Q: An arginine on a target helix, flanked by nonpolar residues, stands out at this site. The target is a bacterial VapC family toxin from a type II toxin-antitoxin system, and the binder is a nanobody.

Target: MSLGLLLESHAALWRIAAPDRLSGPARRALAEPRTRLHVSVVTAWELEMKAARGKLPLPPTLWGRMVEAGITFLPVSMAHALLAARLPLHHRDPIDRMIVAQAMTEGLTLVTKDPAAVAYGLPVLW

Starting nanobody: QVQLQESGGGLVQAGGSLRLSCAVSGSTSNIILYDWYRQAPGKQRELVASLFEQGVTNYADSVKGRFTITRDNAKNTVYLQMNSLKPEDTAVYYCHAIKVIGSNKNNYNEYWGQGTQVTVSS

Predicted structure:
Amino acid sequence: MSLGLLLESHAALWRIAAPDRLSGPARRALAEPRTRLHVSVVTAWELEMKAARGKLPLPPTLWGRMVEAGITFLPVSMAHALLAARLPLHHRDPIDRMIVAQAMTEGLTLVTKDPAAVAYGLPVLW
Amino acid sequence: QVQLQESGGGLVQAGGSLRLSCAVSGSTSNIILYDWYRQAPGKQRELVASLFEQGVTNYADSVKGRFTITRDNAKNTVYLQMNSLKPEDTAVYYCHAIKVIGSNKNNYNEYWGQGTQVTVSS
Repeated sequence: MSLGLLLESHAALWRIAAPDRLSGPARRALAEPRTRLHVSVVTAWELEMKAARGKLPLPPTLWGRMVEAGITFLPVSMAHALLAARLPLHHRDPIDRMIVAQAMTEGLTLVTKDPAAVAYGLPVLW
Repeated sequence: QVQLQESGGGLVQAGGSLRLSCAVSGSTSNIILYDWYRQAPGKQRELVASLFEQGVTNYADSVKGRFTITRDNAKNTVYLQMNSLKPEDTAVYYCHAIKVIGSNKNNYNEYWGQGTQVTVSS
């Protein structure tokens, strides 16, 4: 089975807008044509909230470019919500906890530079 | 569909140990989470420990370091090892499981055992 990735919010933005900020291994994995790429809808919610408040310049073409890059947007299920609520407190941020729960539930490797994610014991790429 | 049966409760002196067992039978595919809860007299039922299907665990602060949740897949049994027991650990302990239904993972069932009494004396 091909590698499945879930890009944490910063990695998702950098994949499109600033690829030189990605690590070498992350860039190579994201470039592999058979790799399945996912971004959570909670990332979209987070980034659009920051943009609406003037805290983050988002490229106006961001979401379309993610689709063109082969990214599938991952919705939130009840399974994701129930597991996120039970995670140990390595992350306190509800967005981070949801993304971890989604990666675990869907068997995806999480793309993030955040060292706290490693504490959950799921596969992490950086 | 899924049946949970607890055993291993009893009377134990403070500082002692017990191991609770939760025998799991029926259709166990797509169980994503096992929990242990407990309920002391006059108190609300509280979460004690959780075990994700992926092996991640989490514990209530009051039991962290003393209790360990594990699973034996060959025996379809979930365990709660309870060490350094205190009188405040006295409660009925319940096994709980969450099973997801359907390909979109939006439907689920919860299953509860009938409970096993743990009594810790000074």

How do they meet?

A: That arginine, Arg86, forms a salt bridge with nanobody Asp35, while the CDR loops cover the target surface around Ala79, Leu83 and Met104. Every structure and binding effect here is computed, not measured. Numbering is sequential along each chain and follows no antibody scheme. Edits always belong to the nanobody, and the residues they touch to the target.

Q: What does Asp35→Met/Val56→Lys/Asn58→Asp do?

A: Besides the Asp35 bridge, Val56 touches Pro88 and Met104, and Asn58 hydrogen-bonds to the Arg86 backbone. The design is predicted to impair binding. No reliable pose emerges, but losing the salt bridge is a plausible cause.

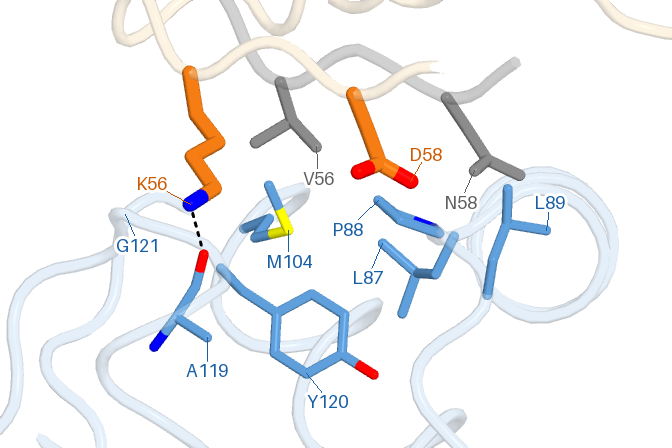
Val56→Lys/Asn58→Asp near target Pro88 and Met104, with old side chains gray, new ones orange and target residues blue. Throughout, dashed lines are the polar contacts of just the one model drawn; the text counts only contacts that most of the models share.

Q: And Leu33→Lys/Lys105→Arg?

A: Leu33 rests against Leu83 and Arg86, and Lys105 pairs with target Glu106. Predicted affinity decreases. The new contacts are uncertain, though a lysine near Arg86 could be repelled.

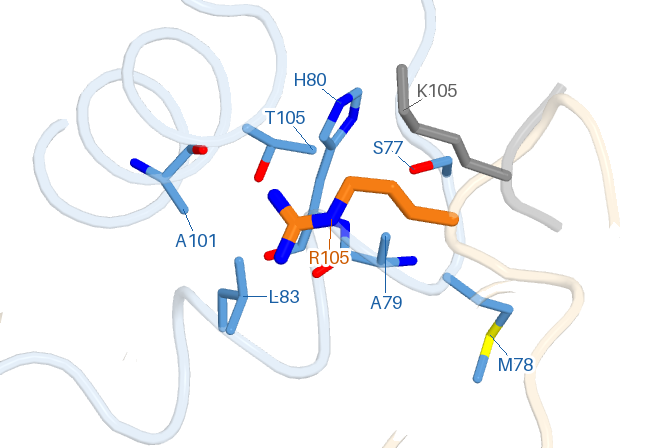
Lys105→Arg, overlaid on the earlier pose, near target Ala79 and Thr105.

Q: What about Phe52→Arg/Val56→Ile?

A: Phe52 covers Leu83, Arg86, Leu87 and Met104, with Val56 on Pro88 alongside. This design is inferior by the score. It cannot be placed confidently; arginine probably suits that largely nonpolar patch poorly.

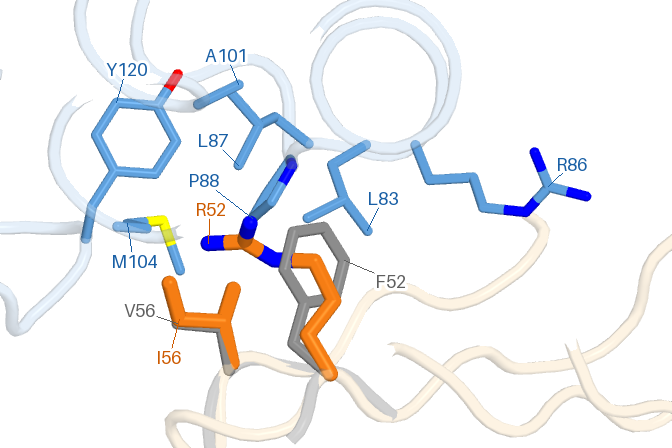
Phe52→Arg/Val56→Ile, overlaid on the earlier pose, near target Leu83, Arg86 and Met104.

Q: How does Leu33→Pro/Asn58→Leu fare?

A: Both original residues contact Arg86, and replacing them is predicted to be damaging. The geometry is unresolved, but leucine cannot supply asparagine's side-chain hydrogen bond, and proline may distort CDR1.

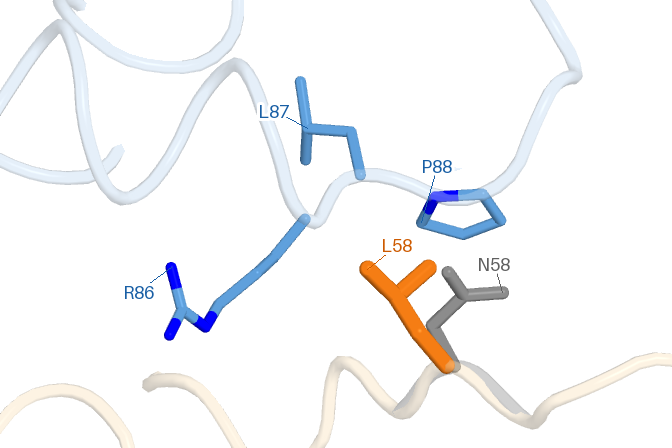
Asn58→Leu, overlaid on the earlier pose, beside target Arg86, Leu87 and Pro88.

Q: And Phe52→Pro/Tyr108→Asn?

A: Phe52 lies on the Leu83 patch, and Tyr108 on Met78 and Leu82. Predicted affinity falls. No dependable pose results, though removing both rings presumably sacrifices nonpolar packing.

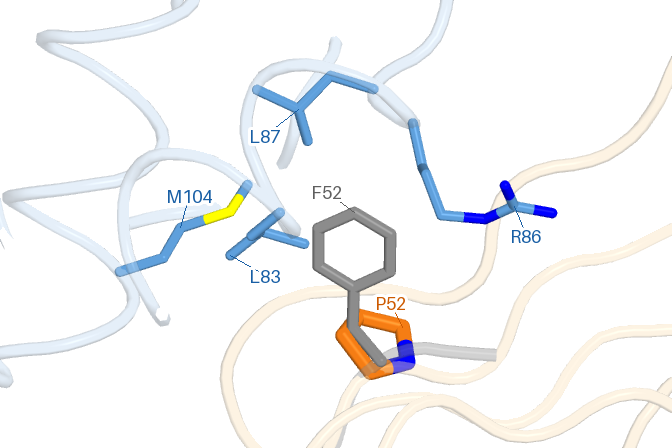
Phe52→Pro among target Leu83, Arg86, Leu87 and Met104.

Q: What happens with Leu33→Ile/Glu53→Pro/Val100→Ile?

A: Leu33 touches Leu83 and Arg86, Glu53 has no stable partner, and Val100 grazes Ala79. The combination is predicted to improve binding and becomes the parent sequence, the basis for further edits. Ile33 keeps Arg86, Pro53 reaches Leu83 and Met104, and Ile100 meets Met78 and Ala79. Arg86 also trades a hydrogen bond with nanobody Tyr37 for one with Ser50. Added nonpolar contact may explain the gain, though no single edit can be credited.

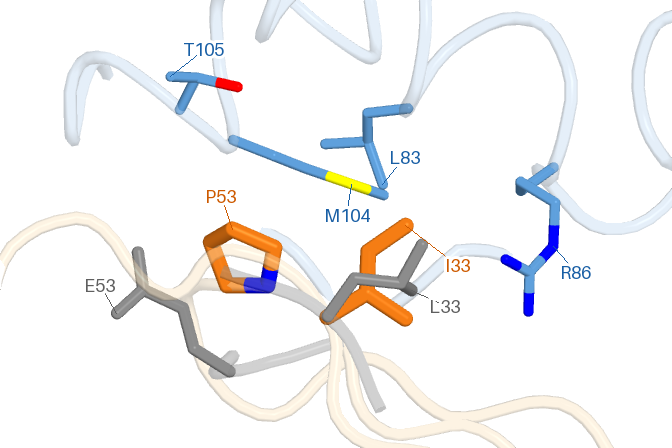
Leu33→Ile/Glu53→Pro near target Leu83, Arg86 and Met104.

Q: What about Phe52→Ile/Gln54→Leu?

A: Phe52 now touches Leu83, Arg86 and Leu87, while Gln54 hydrogen-bonds to the target backbone at Ala103 and Met104. Predicted affinity increases, making this the parent sequence. Ile52 keeps the ring's partners, and Leu54 settles against Met104 and Leu122. Hydrophobic packing by CDR2 seems to outweigh the lost hydrogen bonds.

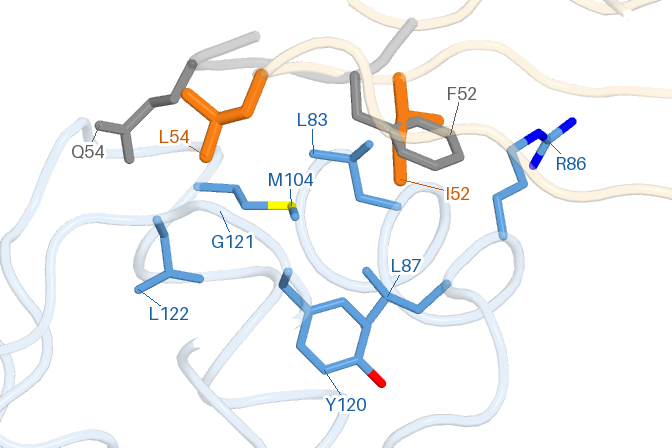
Phe52→Ile/Gln54→Leu near target Leu83, Leu87, Met104 and Leu122.

Q: And Ile32→Ser/Val56→Ala?

A: Ile32 contacts Ala79 and Leu83; Val56 contacts Pro88 and Met104. By the score, the design is inferior. Ser32 has no lasting contact and Ala56 only brushes Tyr120, so the smaller side chains probably leave nonpolar surface uncovered.

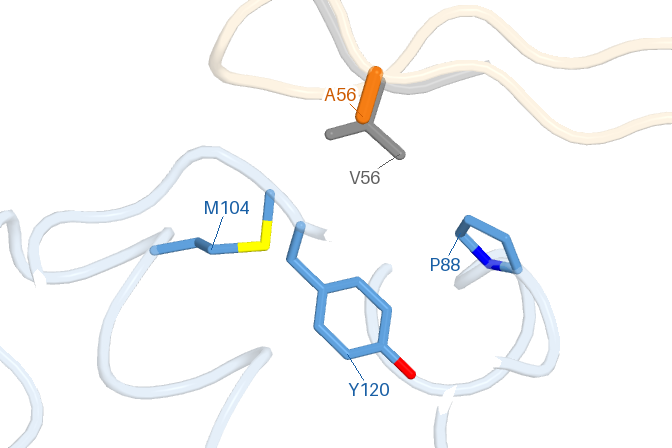
Val56→Ala near target Pro88, Met104 and Tyr120.

Q: What does Asn58→Tyr/Ile100→Tyr do?

A: Asn58 bonds to the Arg86 backbone, and Ile100 sits on Ala79. The pair is predicted to be severely damaging. Without a trustworthy pose, crowding by the rings is only a guess.

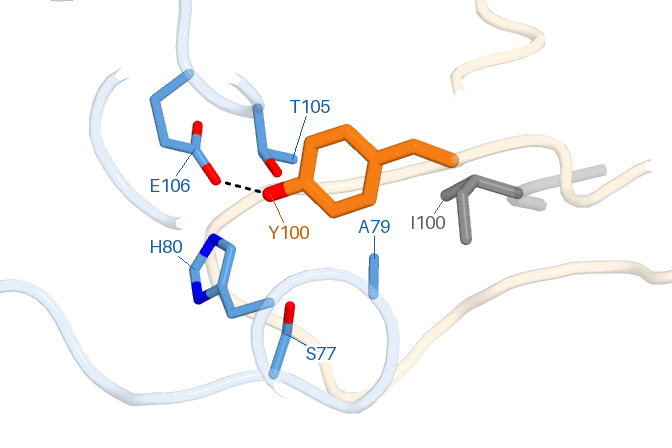
Ile100→Tyr near target Ser77, Ala79 and His80.

Q: How about Ile100→Val/Asn104→Asp?

A: In CDR3, Ile100 touches Ala79 and Asn104 skims Ser77. These edits are predicted to be tolerated, with no clear change, and the parent sequence stays. Valine still reaches Ala79 and aspartate still skims Ser77, which may be why little shifts.

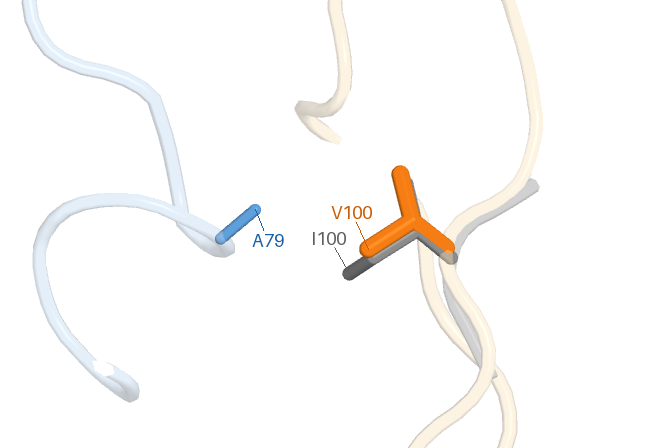
Ile100→Val beside target Ala79.

Q: And Ile33→Asp/Asp35→Asn/Leu54→Phe?

A: Ile33 lies against Leu82, Leu83 and Arg86, Asp35 makes the salt bridge, and Leu54 meets Met104 and Leu122. Predicted affinity decreases sharply. The pose is uncertain; neutralizing the bridge and putting a charge beside leucines are both plausible costs.

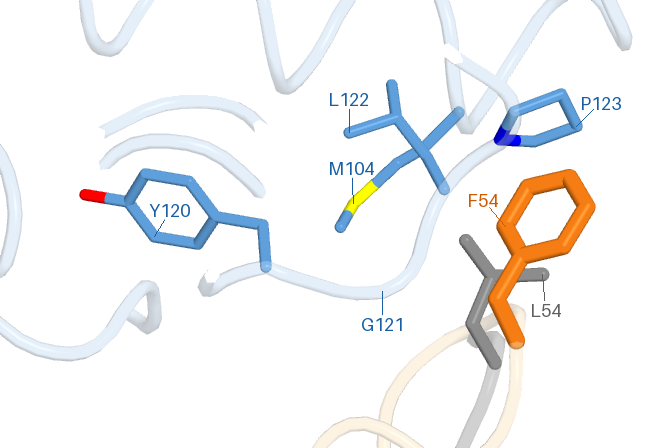
Leu54→Phe near target Met104, Leu122 and Pro123.

Q: What about Leu54→Glu/Asn58→Trp?

A: Leu54 covers Met104 and Leu122, while Asn58 holds the Arg86 backbone and touches Pro88. The design is far inferior by the score. Glu54 merely grazes Gly121, and Trp58 leans on Arg86 without the hydrogen bond. Both the lost packing and the lost bond may contribute.

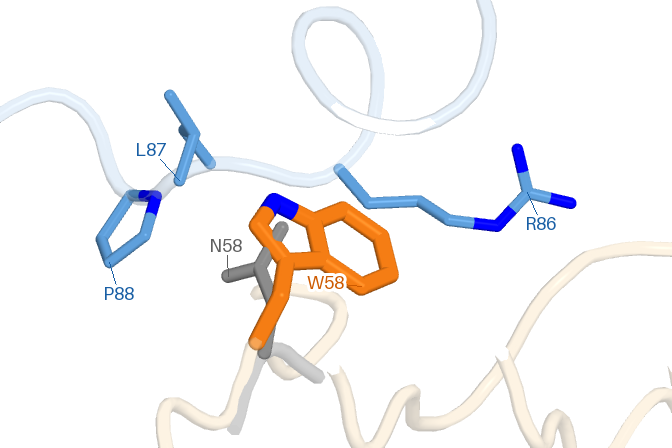
Asn58→Trp beside target Arg86, Leu87 and Pro88.

Q: How does Ile32→Leu/Ser50→Arg fare?

A: Ile32 touches Ala79 and Leu83, and Ser50 sits against Arg86. The edits are predicted to impair binding greatly. No convincing pose appears, but adjacent arginines could crowd and repel each other.

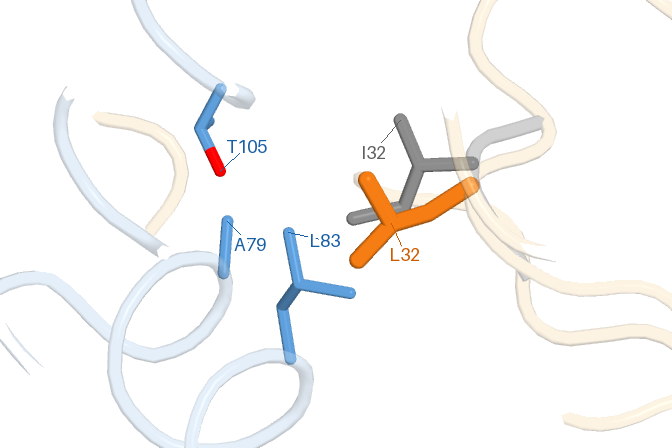
Ile32→Leu near target Ala79, Leu83 and Thr105.

Q: And Ile101→Leu/Asn104→Asp?

A: Ile101 has no consistent target contact, and Asn104 only brushes Ser77. The pair is predicted to be advantageous and enters the parent sequence. Leu101 and Asp104 engage the target no more than their predecessors, so the contacts do not explain the gain.

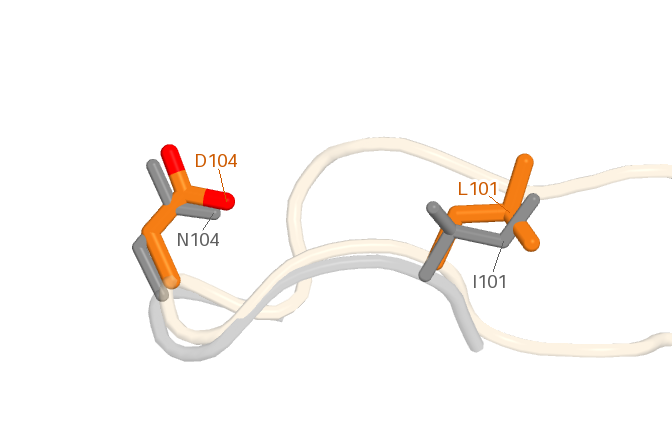
Ile101→Leu/Asn104→Asp, with no target residue close enough to draw.

Q: What does Leu54→Tyr/Lys105→Gly do?

A: Leu54 contacts Met104 and Leu122. Lys105 has its salt bridge to target Glu106 and a backbone hydrogen bond with Ala79. Predicted affinity is about unchanged, so the parent sequence remains. Tyr54 adds Pro123 to leucine's partners, and Gly105 bonds to the backbone of both Met78 and Ala79, perhaps offsetting the lost bridge.

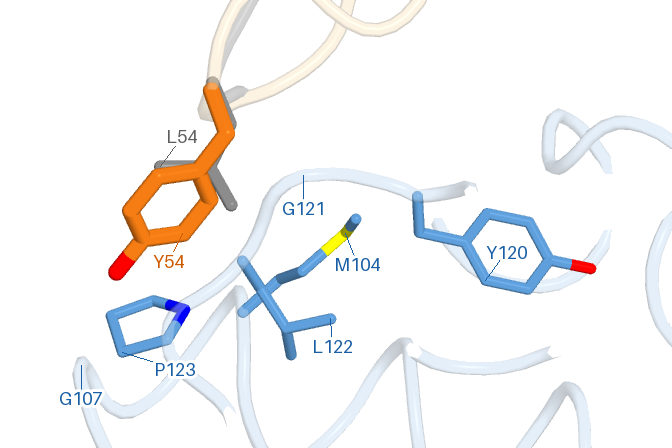
Leu54→Tyr near target Met104, Leu122 and Pro123.

Q: And Lys105→Pro/Tyr108→Phe?

A: Lys105 engages target Ala79, Thr105 and Glu106, while Tyr108 covers Met78 and Leu82. This is predicted to be highly damaging. Pro105 keeps the Ala79 bond and touches Ser77, and Phe108 retains tyrosine's partners. The glycine design also lacks the salt bridge, so proline's rigidity or the missing hydroxyl may matter, but the contacts do not settle it.

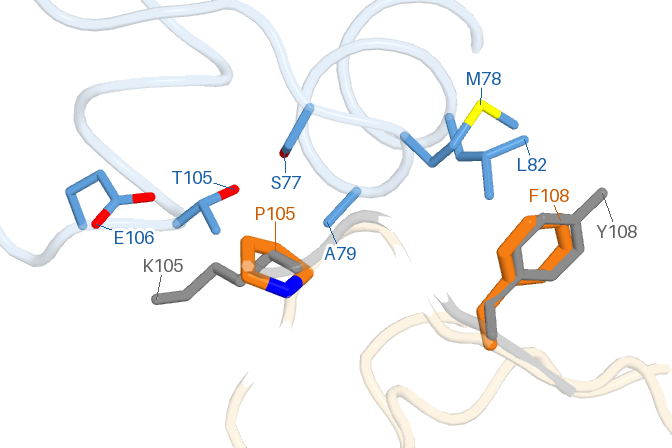
Lys105→Pro/Tyr108→Phe near target Met78, Ala79, Leu82 and Glu106.

Q: What about Ile33→Met/Ser50→Glu/His96→Tyr?

A: Ile33 spans Leu82, Leu83 and Arg86; Ser50 touches that arginine, and His96 grazes it. By the score, the design is greatly inferior. Glu50 gains a salt bridge to Arg86, but Met33 loses both leucines, Tyr96 has no stable contact, and nanobody Ile52 and Asn58 lose packing against Arg86. The new charge pair apparently cannot repay that disruption.

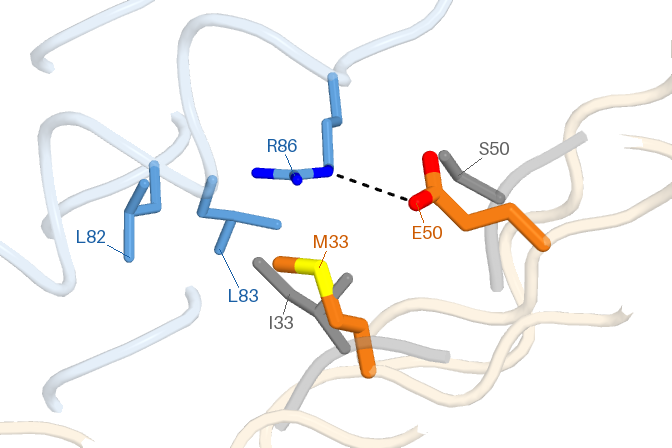
Ile33→Met/Ser50→Glu near target Leu82, Leu83 and Arg86.

Q: Which design comes out best overall?

A: The one carrying Leu33→Ile/Phe52→Ile/Glu53→Pro/Gln54→Leu/Val100→Ile/Ile101→Leu/Asn104→Asp. It is far superior to the start by the score, and its predicted interface is moderately confident.

Its sequence: QVQLQESGGGLVQAGGSLRLSCAVSGSTSNIIIYDWYRQAPGKQRELVASLIPLGVTNYADSVKGRFTITRDNAKNTVYLQMNSLKPEDTAVYYCHAIKILGSDKNNYNEYWGQGTQVTVSS

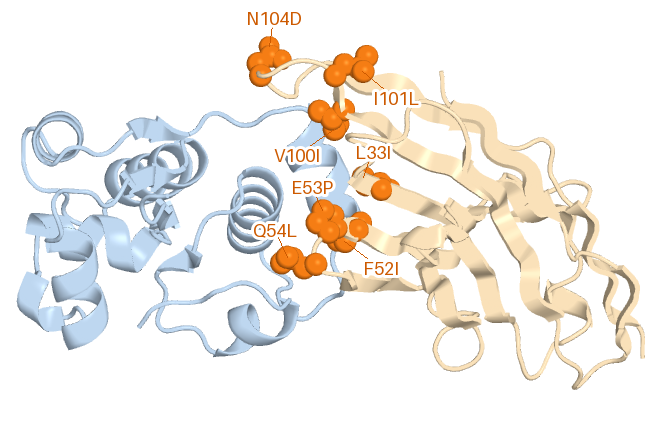
The whole final complex, target pale blue and nanobody pale orange, with side chains that differ from the start as orange spheres.

Q: What does this target want from a binder?

A: The predictions favor surrounding target Arg86 with an acidic Asp35, a small Ser50 and an Asn58 that hydrogen-bonds to the target backbone. Nearby they favor nonpolar side chains: nanobody Ile33, Ile52 and Pro53 around target Leu83, Leu54 on Met104 and Leu122, and Val56 on Pro88. In CDR3, Ile98, Ile100 and Tyr108 cover the target's Met78, Ala79 and Leu82, while the backbone at nanobody position 105 bonds to Ala79.

They disfavor positive charges near Arg86, charges on the nonpolar patches, shrinking the side chains that cover those patches, and bulky replacements for Asn58. Because every design combines edits, these preferences remain inferences about the individual positions.